User: How can an antibody grip a site where charged and polar side chains mingle with exposed backbone and a few greasy patches? The target is a transcriptional repressor from Bacillota, and the binder is an antibody Fv.

Target: MISLKDLKKKVKENGYKLTPQRKAILKVLIGHNKHFISAEDILKETIKIYPNLNITTIYRNLEILEDINMLHKTKDNNTALYCLICEESHHHHIICKICGKTEIIDFCPLKKFSDLVKEKNFILTDHKIELYGYCEDCKKDLNP

Starting design: VH: QITLKESGPTLVKPTQTLTLTCTVSGFDMTKVDFHWIRQPPGKALEWLGVIWLNGDKDYNAAFMSRLTITKDNSKNQVVLTMNNMDPVDTATYYCAREDRNRGKMDYWGQGTLVTVSS VL: DIQMTQSPSSLSASVGDRVTITCKASQDIFRQLAWYQQKPGKAPKLLIYDIKTRNTGVPDRFSGSGYGTDFTFTISSLQPEDIATYFCQQAYEPPLTFGQGTKLEIK

A model of the two together, with the target as the first chain:
Amino acid sequence: MISLKDLKKKVKENGYKLTPQRKAILKVLIGHNKHFISAEDILKETIKIYPNLNITTIYRNLEILEDINMLHKTKDNNTALYCLICEESHHHHIICKICGKTEIIDFCPLKKFSDLVKEKNFILTDHKIELYGYCEDCKKDLNP
Amino acid sequence: QITLKESGPTLVKPTQTLTLTCTVSGFDMTKVDFHWIRQPPGKALEWLGVIWLNGDKDYNAAFMSRLTITKDNSKNQVVLTMNNMDPVDTATYYCAREDRNRGKMDYWGQGTLVTVSS
Amino acid sequence: DIQMTQSPSSLSASVGDRVTITCKASQDIFRQLAWYQQKPGKAPKLLIYDIKTRNTGVPDRFSGSGYGTDFTFTISSLQPEDIATYFCQQAYEPPLTFGQGTKLEIK
């Protein structure tokens, strides 16, 4: 699990105040740990905790949290989706092409790629890796 | 493969200090959180506390004054110390791991029954 | 602290029956709910986490549903080896808390 105490500590360590709005957003994000969620759905749930909050405040806080490496951001059909980073920043995901089920891959091959790139006289600065496949439930339905 | 095993005294007198050791194998203990949970006979599970992978600790407020959780990575051990034992503390004590990347307590020790009586 | 209340406290069913157990949280825990199986003298075994995700090796007959405060655990076709006590657990905030359990017996 991810504790609210740890998230509050990371926000403070990066020089940001723990406003009531930000605390409410963190509570919703913990509630959806290991799942991607849109800013719109974050708003819908956060206003149950802290009323009179708008989408602009949600986006501002999501940008702050992303900038301090507390969130992963991805896109699904041009909609931005967000998920808490629970540990080290080197998470990769496998996404079911049918149902959208997402699992974390604990291995990052960046070290091997960095070595290969050096052999070509390049310096590796960036990478983007997304994996796609079929979950076990959808695999049963594919009938090879 | 992945195992956790609780060991320590099975009988403790009131006011004494209980020390239980959870010995682990089959995984890198520096990448997981460890929980201690107890179950009084015929009752629900009670969470005692956690030692996070970074070494920070959180305790159930009901036990916080009497409870210490530590770990020693070189010995593959997580240790529970509970002061001032009372007959109401009679329970089976479990250690469990939580993999932060998966967010679940998927492996538990077999548990050890600790009886507190004079 | 978040209180988890299960219903029923015990139940009897026949092999092949559909079994349903409910769990209610005293506050919104969103999707942070797990279900465990415990056989006498044994440690709890994780069956389901995040409401409906089965742990590795858990048969398809075990399922979960719900959201927020109201959750349901279902065994679609009861097997003899499913005799156990079942617990829900909230994983939203410390202290972690468990339901009081539902004892399942075969008729």

Model: It has to cover nonpolar surface while giving polar groups partners to replace the water they lose. All structures and binding effects here are computed and would need confirming by experiment. Numbering is sequential along each chain, not by an antibody scheme. Each design is made from the best so far, the reference, and compared with it.

User: Do L to K at heavy-chain position 53 and G to I at heavy-chain position 103 together cost us anything in binding?

Model: Yes, predicted binding falls sharply. In the reference, heavy-chain L53 has no lasting target contact, and heavy-chain G103 just grazes target K34. The variant has no reliable bound arrangement. A branched side chain may fit poorly in glycine's place, but this design cannot separate the mutations.

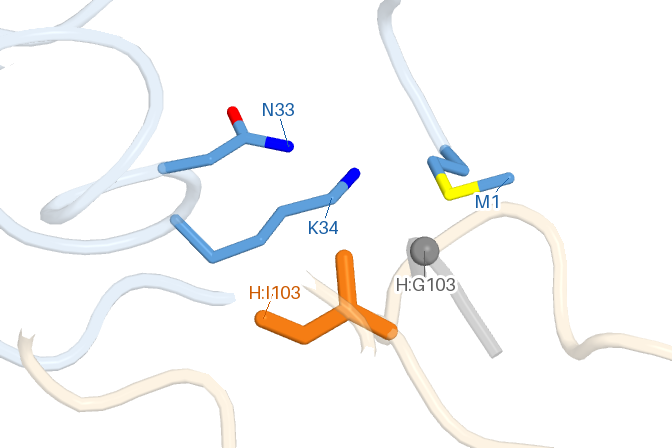
Heavy-chain G to I at position 103 near target M1, N33 and K34, with the old side chain gray, the new one orange and target residues blue. Dashes in these pictures mark polar contacts in a single prediction; only those that persist from model to model count as bonds in the text.

User: Does D to I at light-chain position 50 improve complementarity at the interface?

Model: No, modelled binding is far worse. The aspartate, in CDR-L2, hydrogen-bonds to target H35. Isoleucine's side chain offers no polar partner, which may be why the complex cannot be placed with confidence.

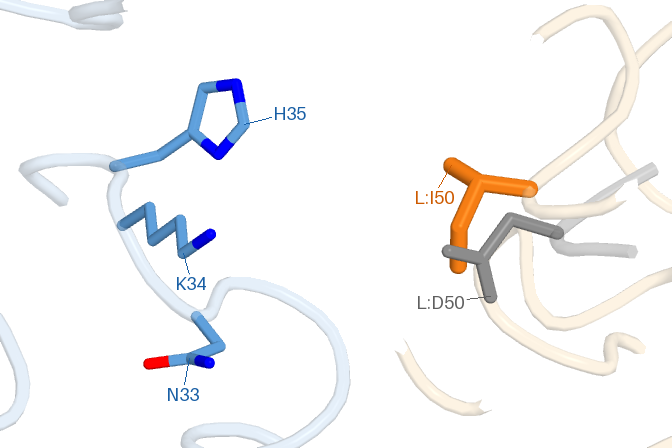
Light-chain D to I at position 50, beside target N33, K34 and H35.

User: Is R to G at heavy-chain position 100 predicted to strengthen or weaken binding?

Model: It is predicted to weaken it greatly. This CDR-H3 arginine rests against target E87, while its backbone hydrogen-bonds to target K34. Glycine removes the side chain and may loosen the loop, though its model is too uncertain to show that.

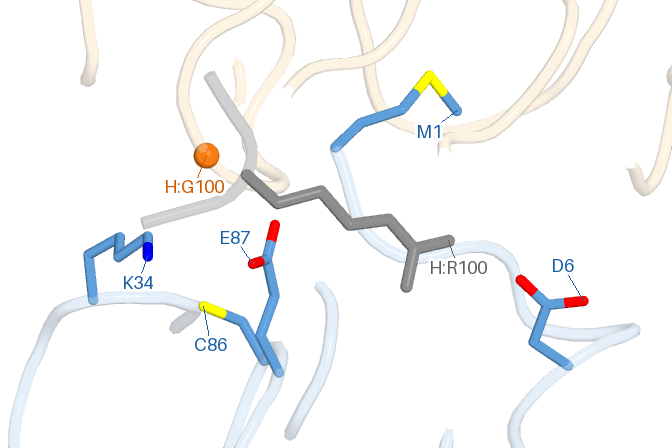
Heavy-chain R to G at position 100, overlaid on the reference pose near target K34, C86 and E87.

User: Is there a binding cost to N to F at heavy-chain position 101?

Model: No, predicted binding holds about level, and the reference stays. The asparagine hydrogen-bonds to target D106, whereas phenylalanine lies against target N33, K34 and K101. Heavy-chain R100 gains a salt bridge to target D106, heavy-chain R102 reaches target M1 and the I2 backbone, and light-chain L96 leaves target M1. The gains and losses seem to cancel.

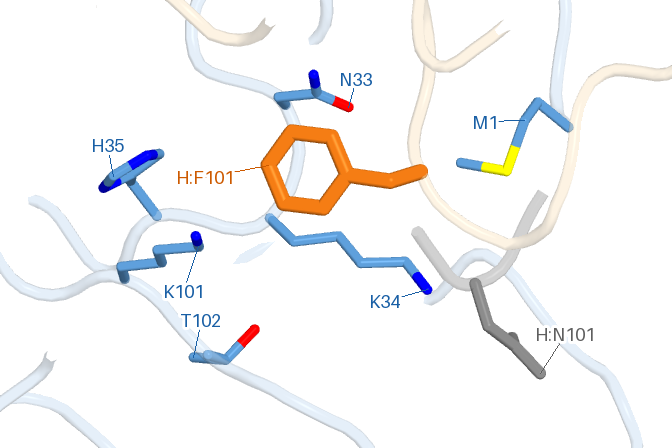
Heavy-chain N to F at position 101 near target N33, K34 and K101, with the old binder overlaid on the new pose.

User: Do G to N at heavy-chain position 103 and T to S at light-chain position 53 improve the fit?

Model: Yes, computed binding improves, and both enter the reference. Where glycine only brushes target K34, asparagine nestles against it and hydrogen-bonds to target N33 and the M1 backbone. Light-chain S53 hydrogen-bonds to target K101, where threonine has no steady contact. Light-chain D50 meanwhile trades its hydrogen bond with target H35 for packing. Both mutations add polar contacts, so neither gets sole credit.

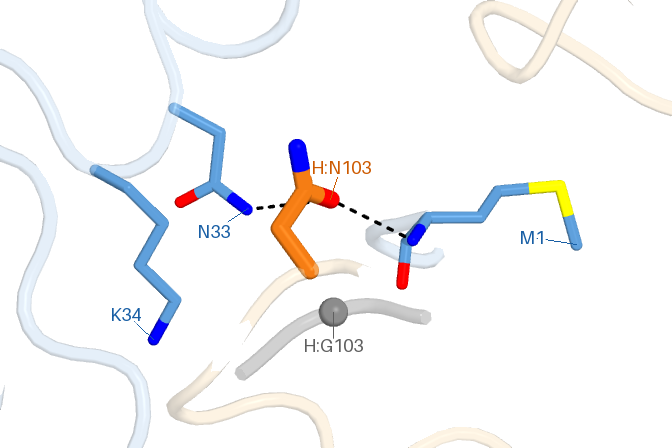
Heavy-chain G to N at position 103, with target M1, N33 and K34.

User: Should F to K at light-chain position 30 strengthen or weaken binding?

Model: It is expected to weaken it severely. The CDR-L1 phenylalanine covers target V28, G31 and E45, all in helices. Lysine might seem a good partner for that glutamate, yet no convincing complex emerges. A flexible, charged chain probably cannot replace the ring's broad surface.

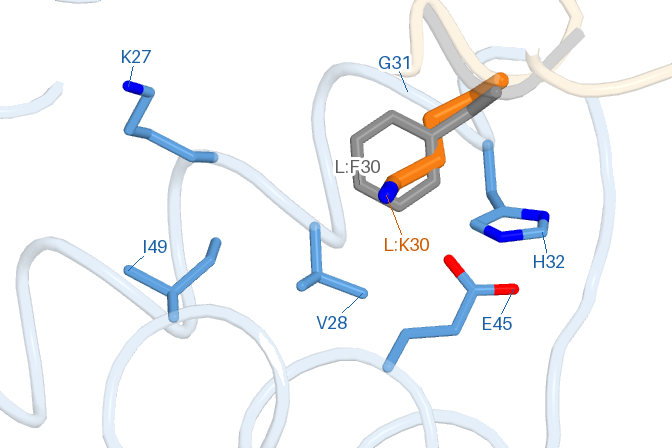
Light-chain F to K at position 30, facing target V28, G31 and E45.

User: Does F to L at light-chain position 30 cost us anything?

Model: Yes, much of the predicted binding is lost. Leucine is hydrophobic too, but gives no dependable replacement for the ring's contacts with target V28, G31 and E45. Shape may matter: glycine leaves a flat spot on a helix, which suits an aromatic face.

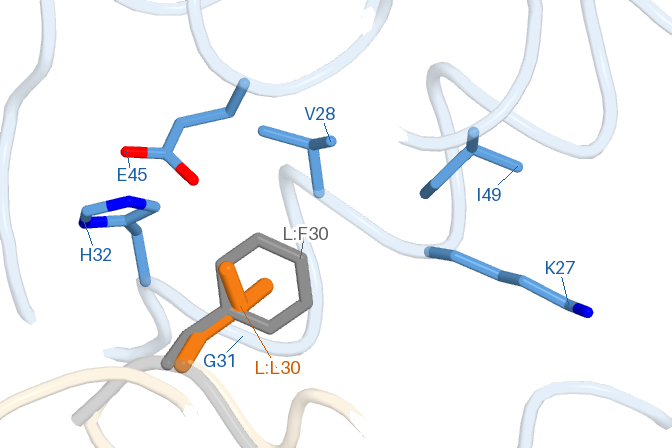
Light-chain F to L at position 30, beside target V28, G31 and E45.

User: Does R to H at heavy-chain position 100 improve complementarity?

Model: No, modelled binding worsens greatly, with no settled pose. In this reference, the arginine's only steady contact is its backbone hydrogen bond to target K34. Histidine has the same backbone, so the contacts do not explain the loss.

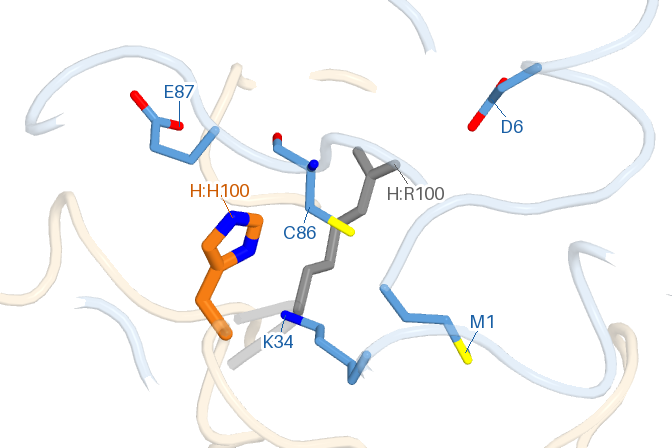
Heavy-chain R to H at position 100, near target D6, K34 and E87.

User: Is R to Y at heavy-chain position 100 predicted to strengthen or weaken binding?

Model: The prediction is much weaker binding. The pose is too uncertain to tell whether the backbone bond to target K34 survives. Since glycine, histidine and tyrosine all fare badly, arginine's charge or flexible reach may matter near the target's acidic residues.

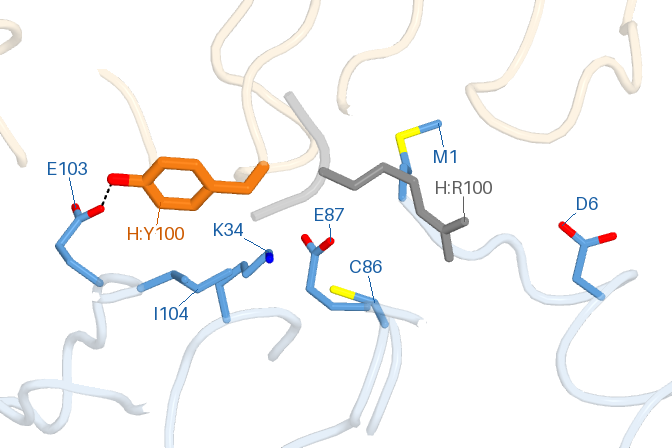
Heavy-chain R to Y at position 100, near target K34, E87 and E103.

User: Do we give up any binding with F to Q at light-chain position 30?

Model: Yes, the computed loss is large. A polar amide replaces the ring over target V28, G31 and E45, and the binder finds no trustworthy placement. Taken with lysine and leucine, this suggests the patch prefers a broad, flat side chain.

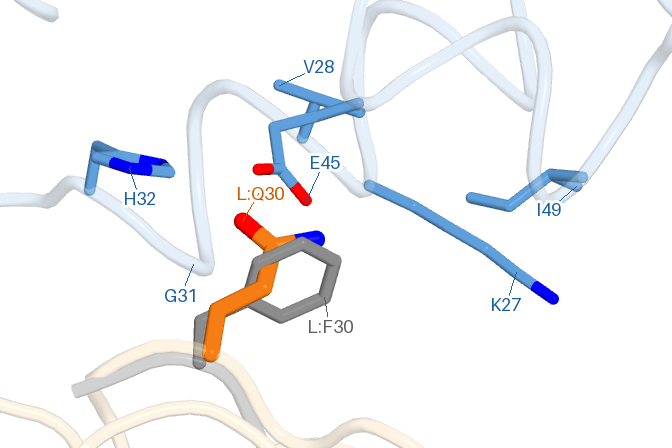
Light-chain F to Q at position 30, with target V28, G31 and E45.

User: Does pairing F to Q at light-chain position 30 with R to H at light-chain position 31 improve the interface?

Model: No, predicted binding is far worse. In the reference, light-chain R31 leans on target H32 and H35, hydrogen-bonds to the latter, and pairs backbone to backbone with target G31. The variant's geometry is unresolved. Losing the neighbouring ring is very damaging by itself, so the histidine's own effect is unknown.

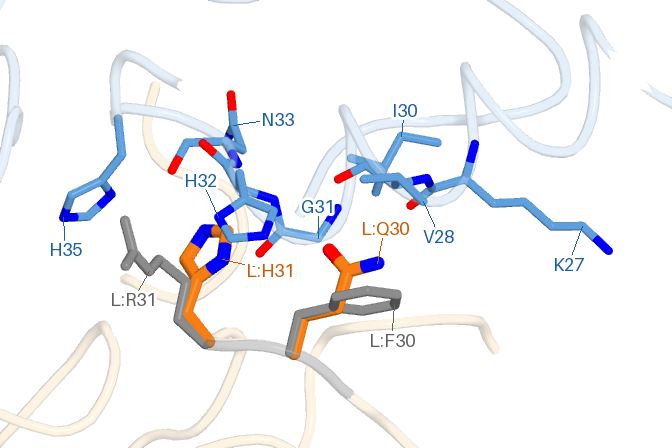
Light-chain F to Q at position 30 and R to H at position 31, overlaid on the reference pose near target G31, H32 and H35.

User: Would N to I at heavy-chain position 103 strengthen or weaken binding?

Model: It is predicted to weaken it sharply, leaving no credible pose. Isoleucine is close to asparagine in size but lacks the amide for bonding to target N33 and the M1 backbone. With this mutation now isolated, a greasy, branched side chain appears ill suited to the spot.

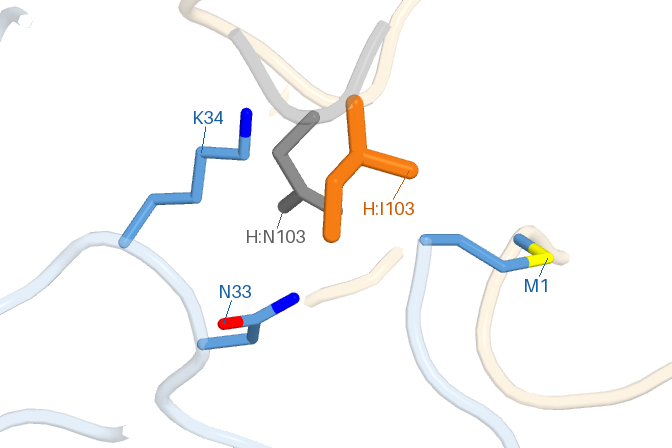
Heavy-chain N to I at position 103, beside target M1, N33 and K34.

User: Does L to I at light-chain position 96 cost us anything?

Model: No, expected binding is about the same, so the reference keeps leucine. Either isomer touches target M1 from CDR-L3. The flexible methionine presumably accommodates both branching patterns.

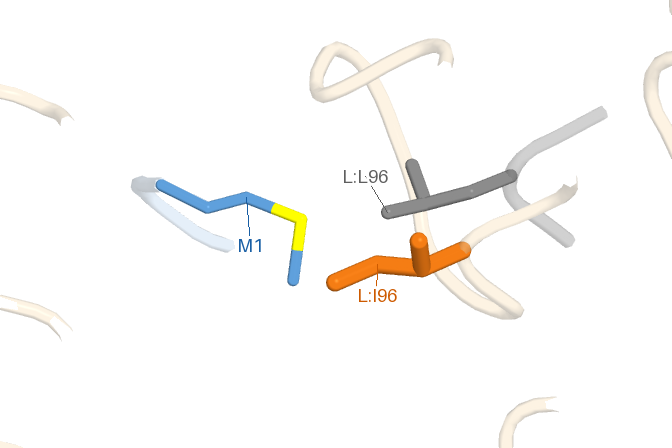
Light-chain L to I at position 96, next to target M1.

User: Does E to F at heavy-chain position 98 improve complementarity?

Model: Yes, predicted binding improves, and this design becomes the reference. Glutamate both contacts target M1 and hydrogen-bonds to its backbone, while phenylalanine keeps only the packing. A nonpolar ring may suit methionine better and avoid the cost of burying a charge. Elsewhere, light-chain K52 meets target D137, light-chain D28 comes near the like-charged target E45, and heavy-chain R100 loses its backbone bond to target K34.

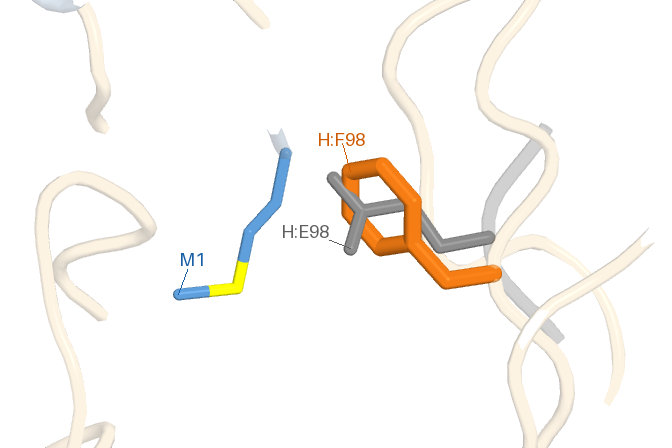
Heavy-chain E to F at position 98, next to target M1.

User: Are R to G at heavy-chain position 102 and Y to L at light-chain position 92 predicted to strengthen or weaken binding?

Model: Neither; predicted binding stays about the same, and the reference stands. Glycine gives up arginine's salt bridge with target D106. Leucine keeps tyrosine's contact with target I30, but loses those with K27 and G31, including a hydrogen bond to the K27 backbone. Light-chain P94 also leaves target M1. In possible compensation, light-chain E93 forms a salt bridge with target K27, and light-chain F30 reaches target H32.

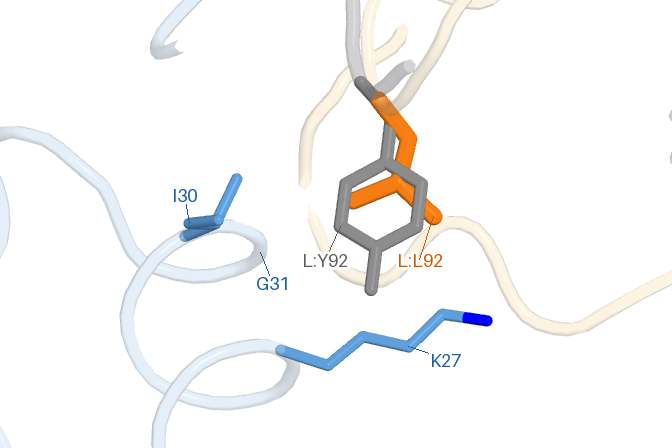
Light-chain Y to L at position 92, with target K27, I30 and G31.

User: Does L to V at light-chain position 33 carry a binding cost?

Model: No, it gains binding in the model and joins the reference. Neither residue has a steady target contact, but light-chain F30 now extends to target H32, and light-chain D50 regains its hydrogen bond to target H35. The effect is probably indirect, with the smaller side chain letting nearby loops settle differently.

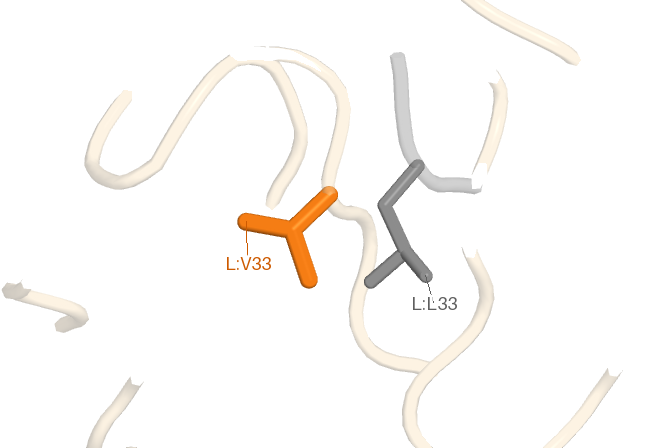
Light-chain L to V at position 33, with no target residue close enough to draw.

User: Does A to L at light-chain position 91 improve the fit?

Model: No, computed binding worsens. Like alanine, leucine only skims target M1. Heavy-chain D33 gains a hydrogen bond to that methionine's backbone and heavy-chain R100 comes to touch the same residue, but light-chain F30 loses target H32. The added bulk may displace neighbouring loops, though the contacts alone do not settle the cause.

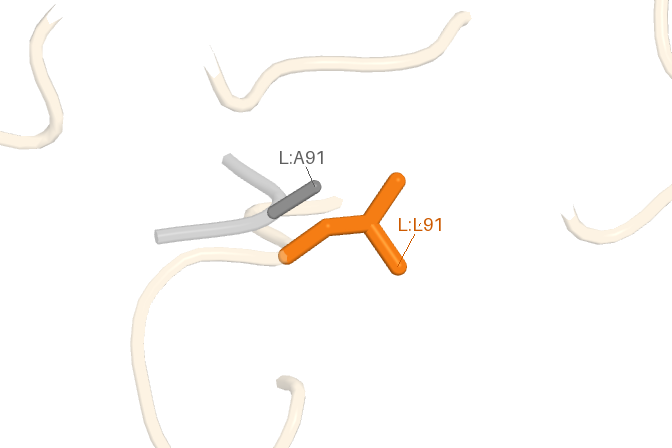
Light-chain A to L at position 91, with no target residue within drawing range.

User: Which design is best overall, and what does this target want from a binder?

Model: The best combines heavy-chain E to F at position 98 and G to N at position 103 with light-chain L to V at position 33 and T to S at position 53. It is predicted to bind far better than the start, with a confidently modelled interface.

Final design: VH: QITLKESGPTLVKPTQTLTLTCTVSGFDMTKVDFHWIRQPPGKALEWLGVIWLNGDKDYNAAFMSRLTITKDNSKNQVVLTMNNMDPVDTATYYCARFDRNRNKMDYWGQGTLVTVSS VL: DIQMTQSPSSLSASVGDRVTITCKASQDIFRQVAWYQQKPGKAPKLLIYDIKSRNTGVPDRFSGSGYGTDFTFTISSLQPEDIATYFCQQAYEPPLTFGQGTKLEIK

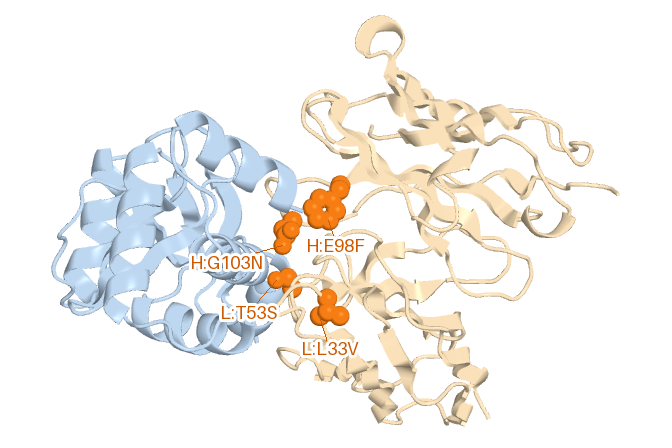
The final complex, with the target pale blue, the binder pale orange and side chains that differ from the start as orange spheres.

The predictions favor a nonpolar surround for target M1, built from heavy-chain W52 and F98 and light-chain P94 and L96, where isoleucine also serves. They favor aromatic cover for the target helices around G31, from light-chain F30 supported by Y67 and Y92, although the last can become leucine in a paired mutation.

The target's polar residues are best met in kind: heavy-chain N103 at target N33, light-chain R31 and D50 at target H35, and heavy-chain D58 at target K5. Away from direct contact, the predictions prefer compact side chains at light-chain positions 33 and 91, and arginine at heavy-chain position 100, although it has no steady contact in the final complex.

They advise against replacing that arginine, trading the ring at light-chain position 30 for an aliphatic or polar chain, and putting a greasy, branched residue at light-chain position 50 or heavy-chain position 103.